A tryptophan set in a helix, alongside acidic side chains and several strands, was the most distinctive residue of the site studied here. The target was an alpha/beta hydrolase from Cellulomonas, possibly a single domain of it, and the binder was a 75-residue miniprotein. All structures and binding effects were computed, and only experiments could confirm them.

Target sequence: MGWGATLLPLSDFAQDWEWLAGCAVDPLPDAPPTPRPAVRAVDVLHLLRAAGLSGWTSPRIDDELDVLLRDDAATSAYAATTLTDVLLHPRSEPDAPLPERIDRDTPVVALGLTRPHPHAALRAAQALVPVWGPTVAMEHSGCRSLVVDGVVADLDAAVARWFHP

Starting binder: MSSPSFELVVFLFFIFGGRPYFFEFRVIVDEDGNITIISVTPKNSPESLSEEELRRLVRRAAEELIREVRRYLED

Each variant mutated the baseline, meaning the best binder up to that point.

## Variant 1: positions 11, 15 and 60

Phe11→His, Ile15→Pro and Arg60→Asp together increased predicted affinity and became the baseline. The starting binder could not be placed reliably on the target, but this one could. In its first strand, Pro15 rested against target His89 and Val109, and His11 grazed target His140. In its helix, Asp60 met target Leu98. Compact proline may have suited the target's strand surface, but this variant could not apportion the credit.

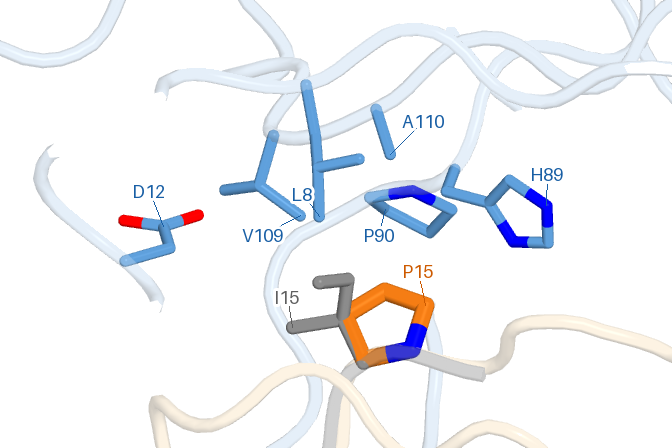
Ile15→Pro, with the old side chain gray, the new one orange, and target residues including His89, Val109 and Ala110 blue. These views use one predicted model apiece and draw its polar contacts as dashes; the discussion ignores those that don't recur across predictions.

## Variant 2: the C-terminus

Asp75→Arg left predicted affinity about the same, and the baseline stood. The aspartate had formed a salt bridge with target Arg115, whereas arginine paired with target Asp85 and lay against target Trp56. With both charges within reach of the binder's end, one ion pair apparently substituted for the other.

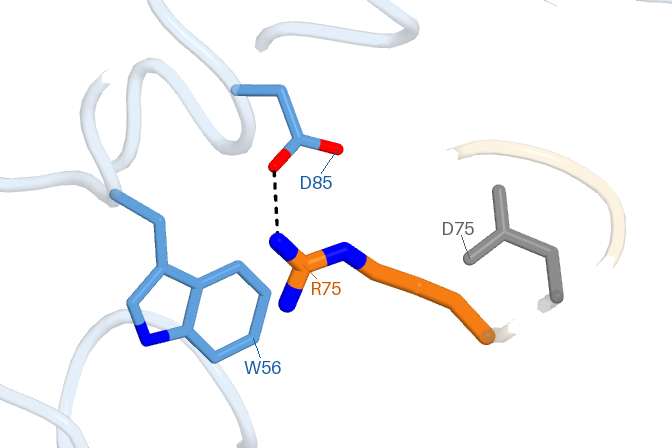
Asp75→Arg near target Trp56 and Asp85, with the old binder laid onto the new pose.

## Variant 3: position 9

With Val9→Leu in the first strand, predicted affinity was essentially unchanged, so valine stayed. It had only brushed target Met1, and leucine found no lasting partner. The position seemed too peripheral for an extra carbon to matter.

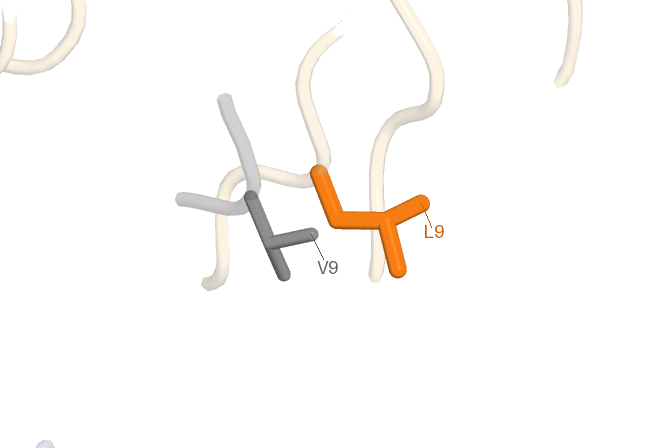
Val9→Leu, with no target residue close enough to be drawn.

## Variant 4: positions 20, 63 and 75

Combining Pro20→Ala, Glu63→Ile and Asp75→Tyr decreased predicted affinity, and the set was dropped. No dependable binding mode remained. In the baseline, second-strand Pro20 had nestled against target Leu8, Asp12 and Phe13, while Glu63 and Asp75 paired with target Arg60 and Arg115, respectively. Removing the ring, either charge, or some combination could have been responsible.

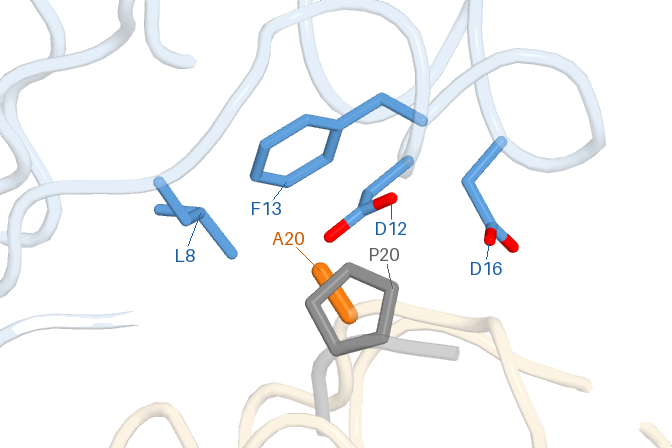
Pro20→Ala beside target Leu8, Asp12, Phe13 and Asp16.

## Variant 5: position 11

His11→Trp made no appreciable difference to predicted affinity and was not kept. Histidine had skimmed target His140, while the larger indole reached target Cys143. Meanwhile, binder Phe22 lost its contact with that cysteine, and binder Phe13 parted from target Met138. The added bulk appeared merely to redistribute the packing.

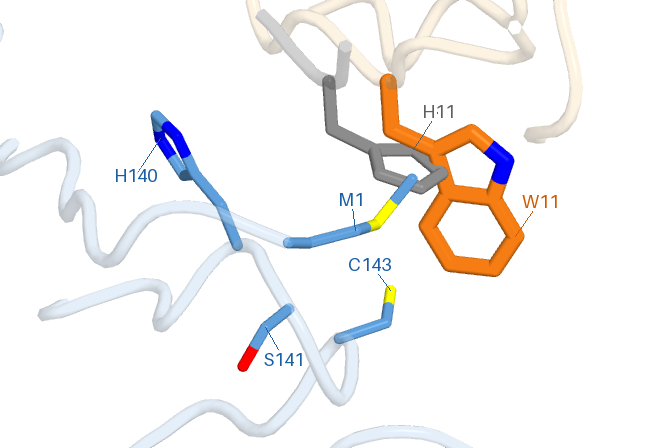
His11→Trp among target Met1, His140, Ser141 and Cys143.

## Variant 6: position 13

Phe13→Met, in the first strand, increased predicted affinity greatly and was carried forward. Phenylalanine had touched target Thr6, Trp19, Met138 and His140. Methionine kept the packing with the first three and also reached target Leu8 and Phe13, while its backbone formed hydrogen bonds to target Thr6 and His140.

A flexible, unbranched side chain probably fitted this largely nonpolar pocket better than a rigid ring, letting the main chain settle within bonding distance. Elsewhere, binder Phe22 gained contact with target Met138, and binder Arg67 with target Asp85 and Thr114.

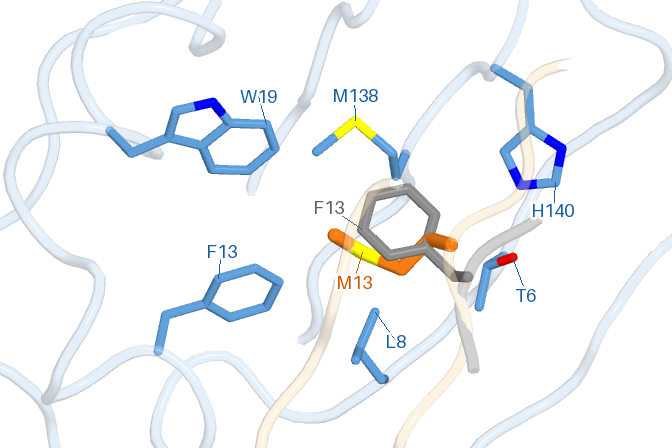
Phe13→Met surrounded by target Thr6, Leu8, Phe13, Trp19, Met138 and His140.

## Variant 7: the C-terminus revisited

On the Met13 baseline, Asp75→Arg decreased predicted affinity and was discarded. Arginine again exchanged target Arg115 for target Asp85 and Trp56, but now the backbone hydrogen bonds of binder Met13 disappeared. The earlier baseline had lacked those bonds, which may explain why the same mutation was harmless there.

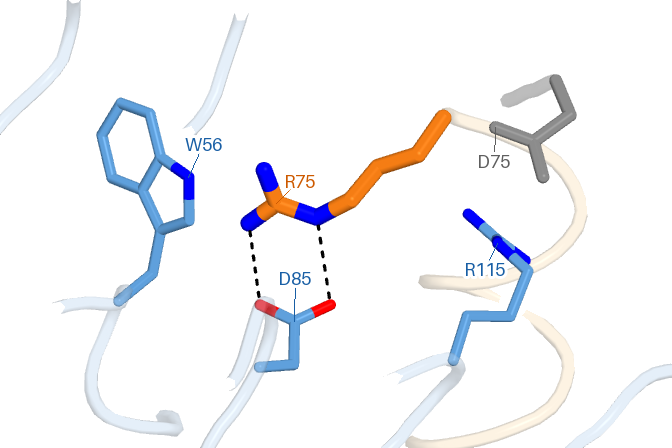
Asp75→Arg with target Trp56, Asp85 and Arg115, the old binder overlaid on the new pose.

## Variant 8: position 60

Asp60→Arg, a return to the starting residue, decreased predicted affinity, so aspartate remained. Both side chains touched target Leu98, but binder Arg67 lost its packing against target Asp85 and Thr114. A long cation near the target's own Arg60 may have unsettled the binder helix. The reversion suggested that Asp60 had contributed to the gain in variant 1.

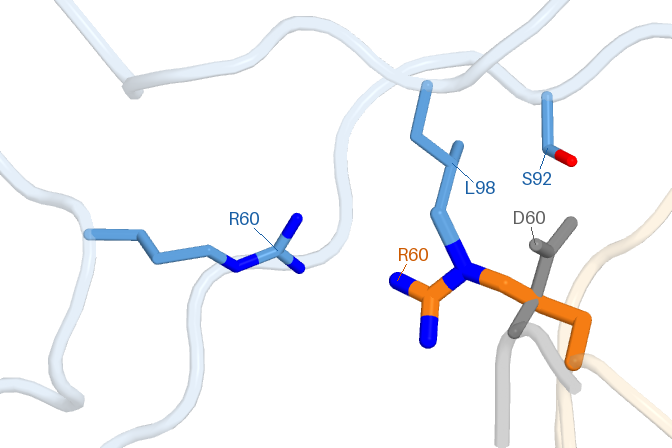
Asp60→Arg near target Arg60, Ser92 and Leu98.

## Variant 9: position 22

Phe22→Lys in the second strand brought a large decrease in predicted affinity and was rejected. Lysine retained the ring's neighbours, target Trp19, Met138, His140 and Cys143, and even added a hydrogen bond to that histidine's backbone. The cost of burying a charge in such a greasy patch probably outweighed the new bond. Binder Met13 also lost its backbone hydrogen bonds.

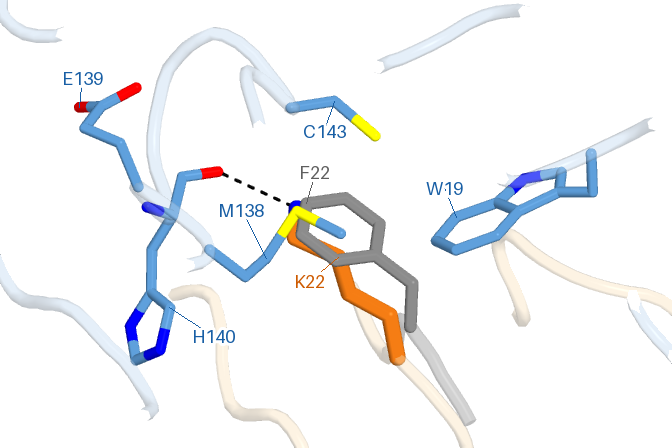
Phe22→Lys with target Trp19, Met138, His140 and Cys143.

## Variant 10: position 19

After Arg19→Glu, predicted affinity decreased sharply, and the baseline was retained. This second-strand arginine had lain against target Gln15 and formed a salt bridge with target Asp16. With glutamate, the binder had no reliable placement. The reversal likely turned attraction into repulsion beside an acidic helix that also carried target Asp12.

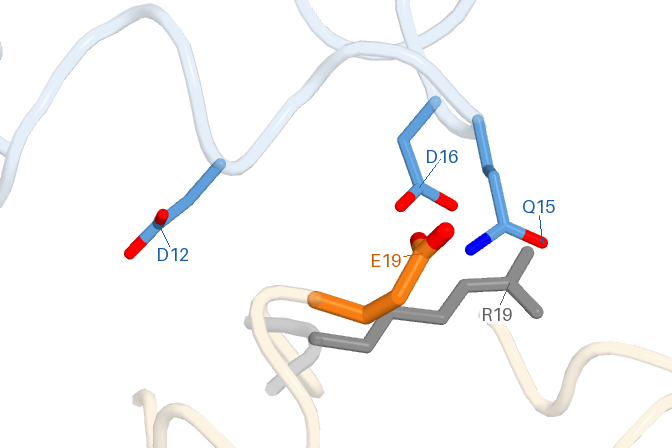
Arg19→Glu near target Asp12, Gln15 and Asp16, with the variant laid onto the earlier design's pose.

## Variant 11: position 64

The helix mutation Glu64→Gln increased predicted affinity and set a new baseline. Both residues leaned on target Leu87 and hydrogen-bonded to target His89, so their direct contacts did not explain the difference. A neutral amide may have been cheaper to shield from water than a carboxylate. Binder Leu12, Phe14 and Glu63 also picked up contacts with target His140, Ser92 and Leu87, respectively.

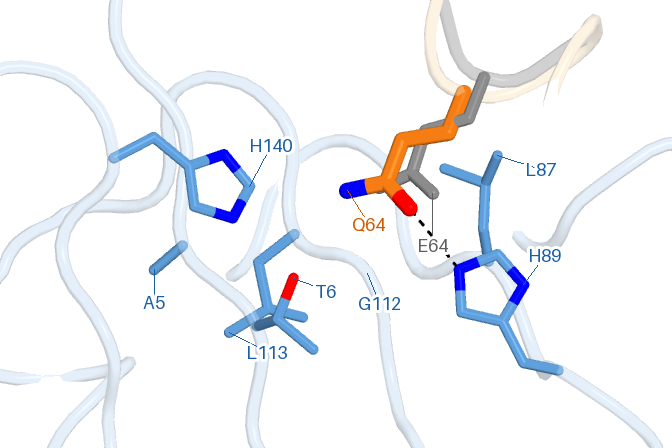
Glu64→Gln among target residues including Leu87, His89, Leu113 and His140.

## Variant 12: position 44

Asn44→Gln, in a binder loop, decreased predicted affinity substantially and was not adopted. Glutamine still touched target Trp19 but lacked asparagine's hydrogen bond to target Asp16. The bond from binder Met13 to target His140 went as well. One extra methylene apparently carried the amide out of position.

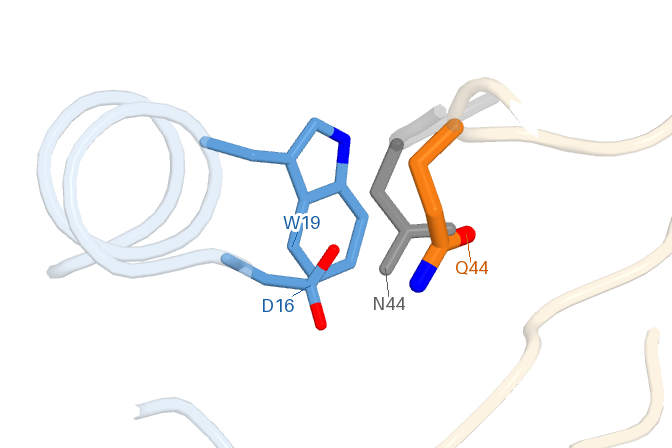
Asn44→Gln beside target Asp16 and Trp19.

## Variant 13: positions 4, 56 and 75

Pro4→Gly, Arg56→Lys and Asp75→Arg jointly decreased predicted affinity, and none was kept. Binder position 4 had no stable contact in either form. Lys56 preserved arginine's hydrogen bond to the backbone of target Ala96, added one to target Glu93 and touched target Pro94. Arg75 left target Met1 and Arg115 for target Trp56 and Asp85. The binder shifted, and its Met13 lost its backbone bonds. This echoed variant 7, although the cause was not isolated.

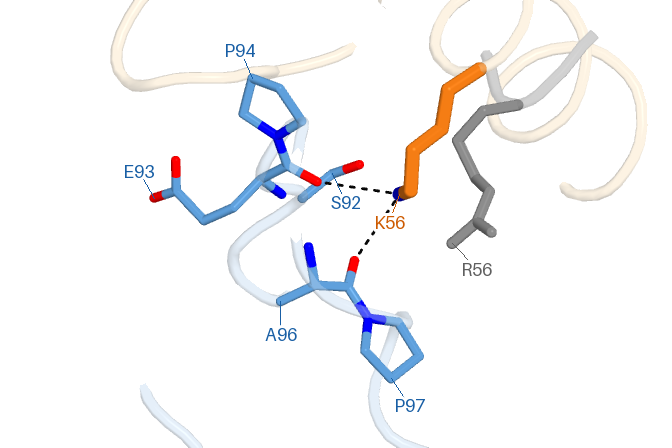
Arg56→Lys alongside target Ser92, Glu93, Pro94, Ala96 and Pro97.

## Variant 14: positions 13, 15 and 68

With Met13→Ala, Pro15→Glu and Glu68→Leu, predicted affinity decreased steeply, leaving the baseline in place. No trustworthy complex emerged. Alanine was presumably too small for methionine's pocket, glutamate put a charge where proline had met target Val109 and Ala110, and leucine could not reproduce the hydrogen bond from Glu68 to target His140. Their separate costs remained unknown.

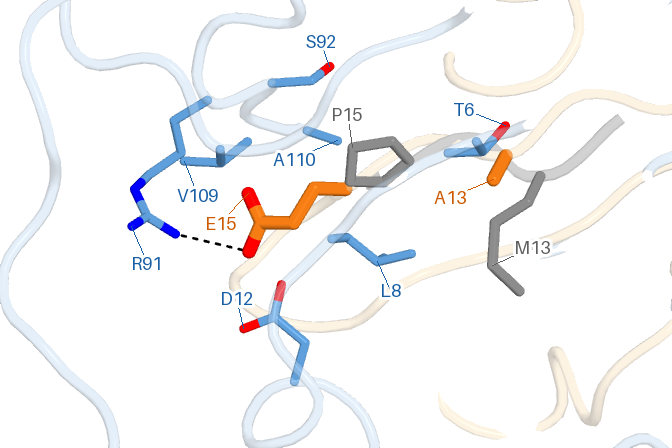
Met13→Ala and Pro15→Glu with target residues including Thr6, Leu8, Val109 and Ala110.

## Variant 15: position 60 revisited

Repeated on the Gln64 baseline, Asp60→Arg again decreased predicted affinity and was set aside. Aspartate by now hydrogen-bonded to target Ser92 as well as touching target Leu98, and arginine did both too. However, binder Leu12 slipped off target His140, and binder Met13 lost its backbone bonds. As before, the cost seemed to arise mainly elsewhere in the interface.

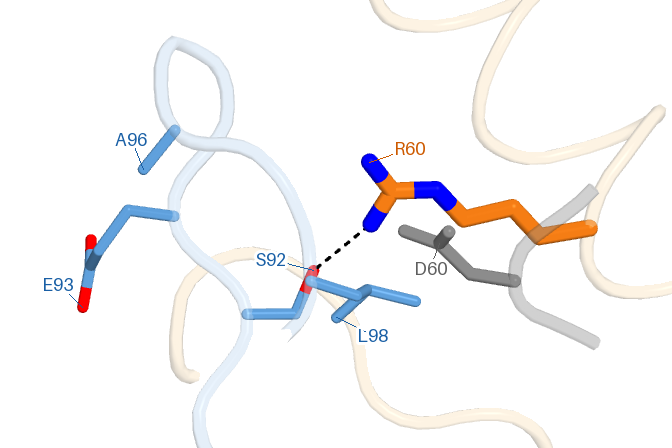
Asp60→Arg with target Ser92, Glu93, Ala96 and Leu98.

## Variant 16: positions 12, 19 and 20

Leu12→Phe, Arg19→Asp and Pro20→Lys produced a large decrease in predicted affinity and were discarded. The binder could no longer be positioned with confidence. Leu12 had touched target His140, Arg19 had paired with target Asp16, and Pro20 had fitted against target Leu8, Asp12 and Phe13. Variant 10 made the acid at position 19 a plausible cause, though the other mutations may have contributed.

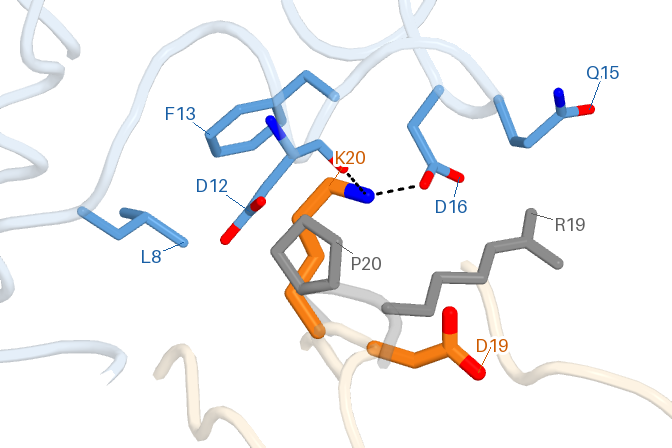
Pro20→Lys and Arg19→Asp near target Leu8, Asp12, Phe13, Gln15 and Asp16.

## The resulting design

Variant 11 was the best overall, carrying Phe11→His, Phe13→Met, Ile15→Pro, Arg60→Asp and Glu64→Gln. Its predicted affinity was far above that of the start, and its interface was modelled with confidence.

Final binder: MSSPSFELVVHLMFPFGGRPYFFEFRVIVDEDGNITIISVTPKNSPESLSEEELRRLVRDAAEQLIREVRRYLED

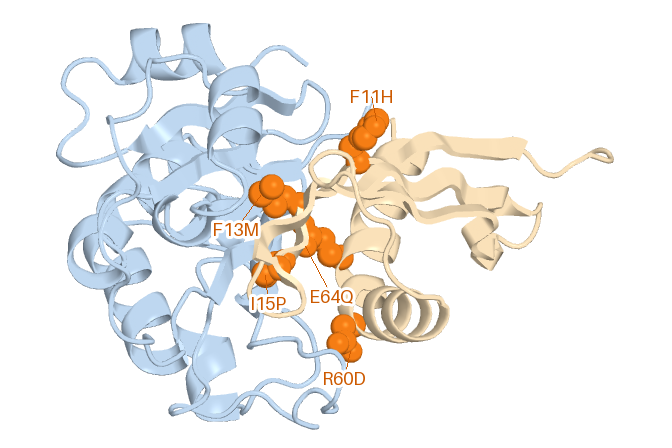
The whole final complex, with the target pale blue, the binder pale orange, and side chains that differ from the start as orange spheres.

## What the predictions favored

The predictions favored a nonpolar core on the binder's strands, with flexible Met13 and aromatic Phe22 against target Trp19 and Met138. Compact Pro15 and Pro20 added packing nearby, though neither was tested alone. The backbone bonds from Met13 to target Thr6 and His140 were a useful sign of fit, since several variants with lower predicted affinity lost one or both.

Around that core, target Asp16 was best served by positive Arg19 and the short amide of Asn44. The binder helix did better with aspartate than arginine at position 60, and with neutral Gln64 facing target Leu87 and His89. Its Arg67 and Arg71, never mutated, paired with target Asp85, while terminal Asp75 paired with target Arg115.

Extra bulk at binder positions 9 and 11 brought no predicted benefit. The models argued against lysine at 22, an acid at 19, a longer amide at 44, and arginine at 60 or, once Met13 was present, at 75.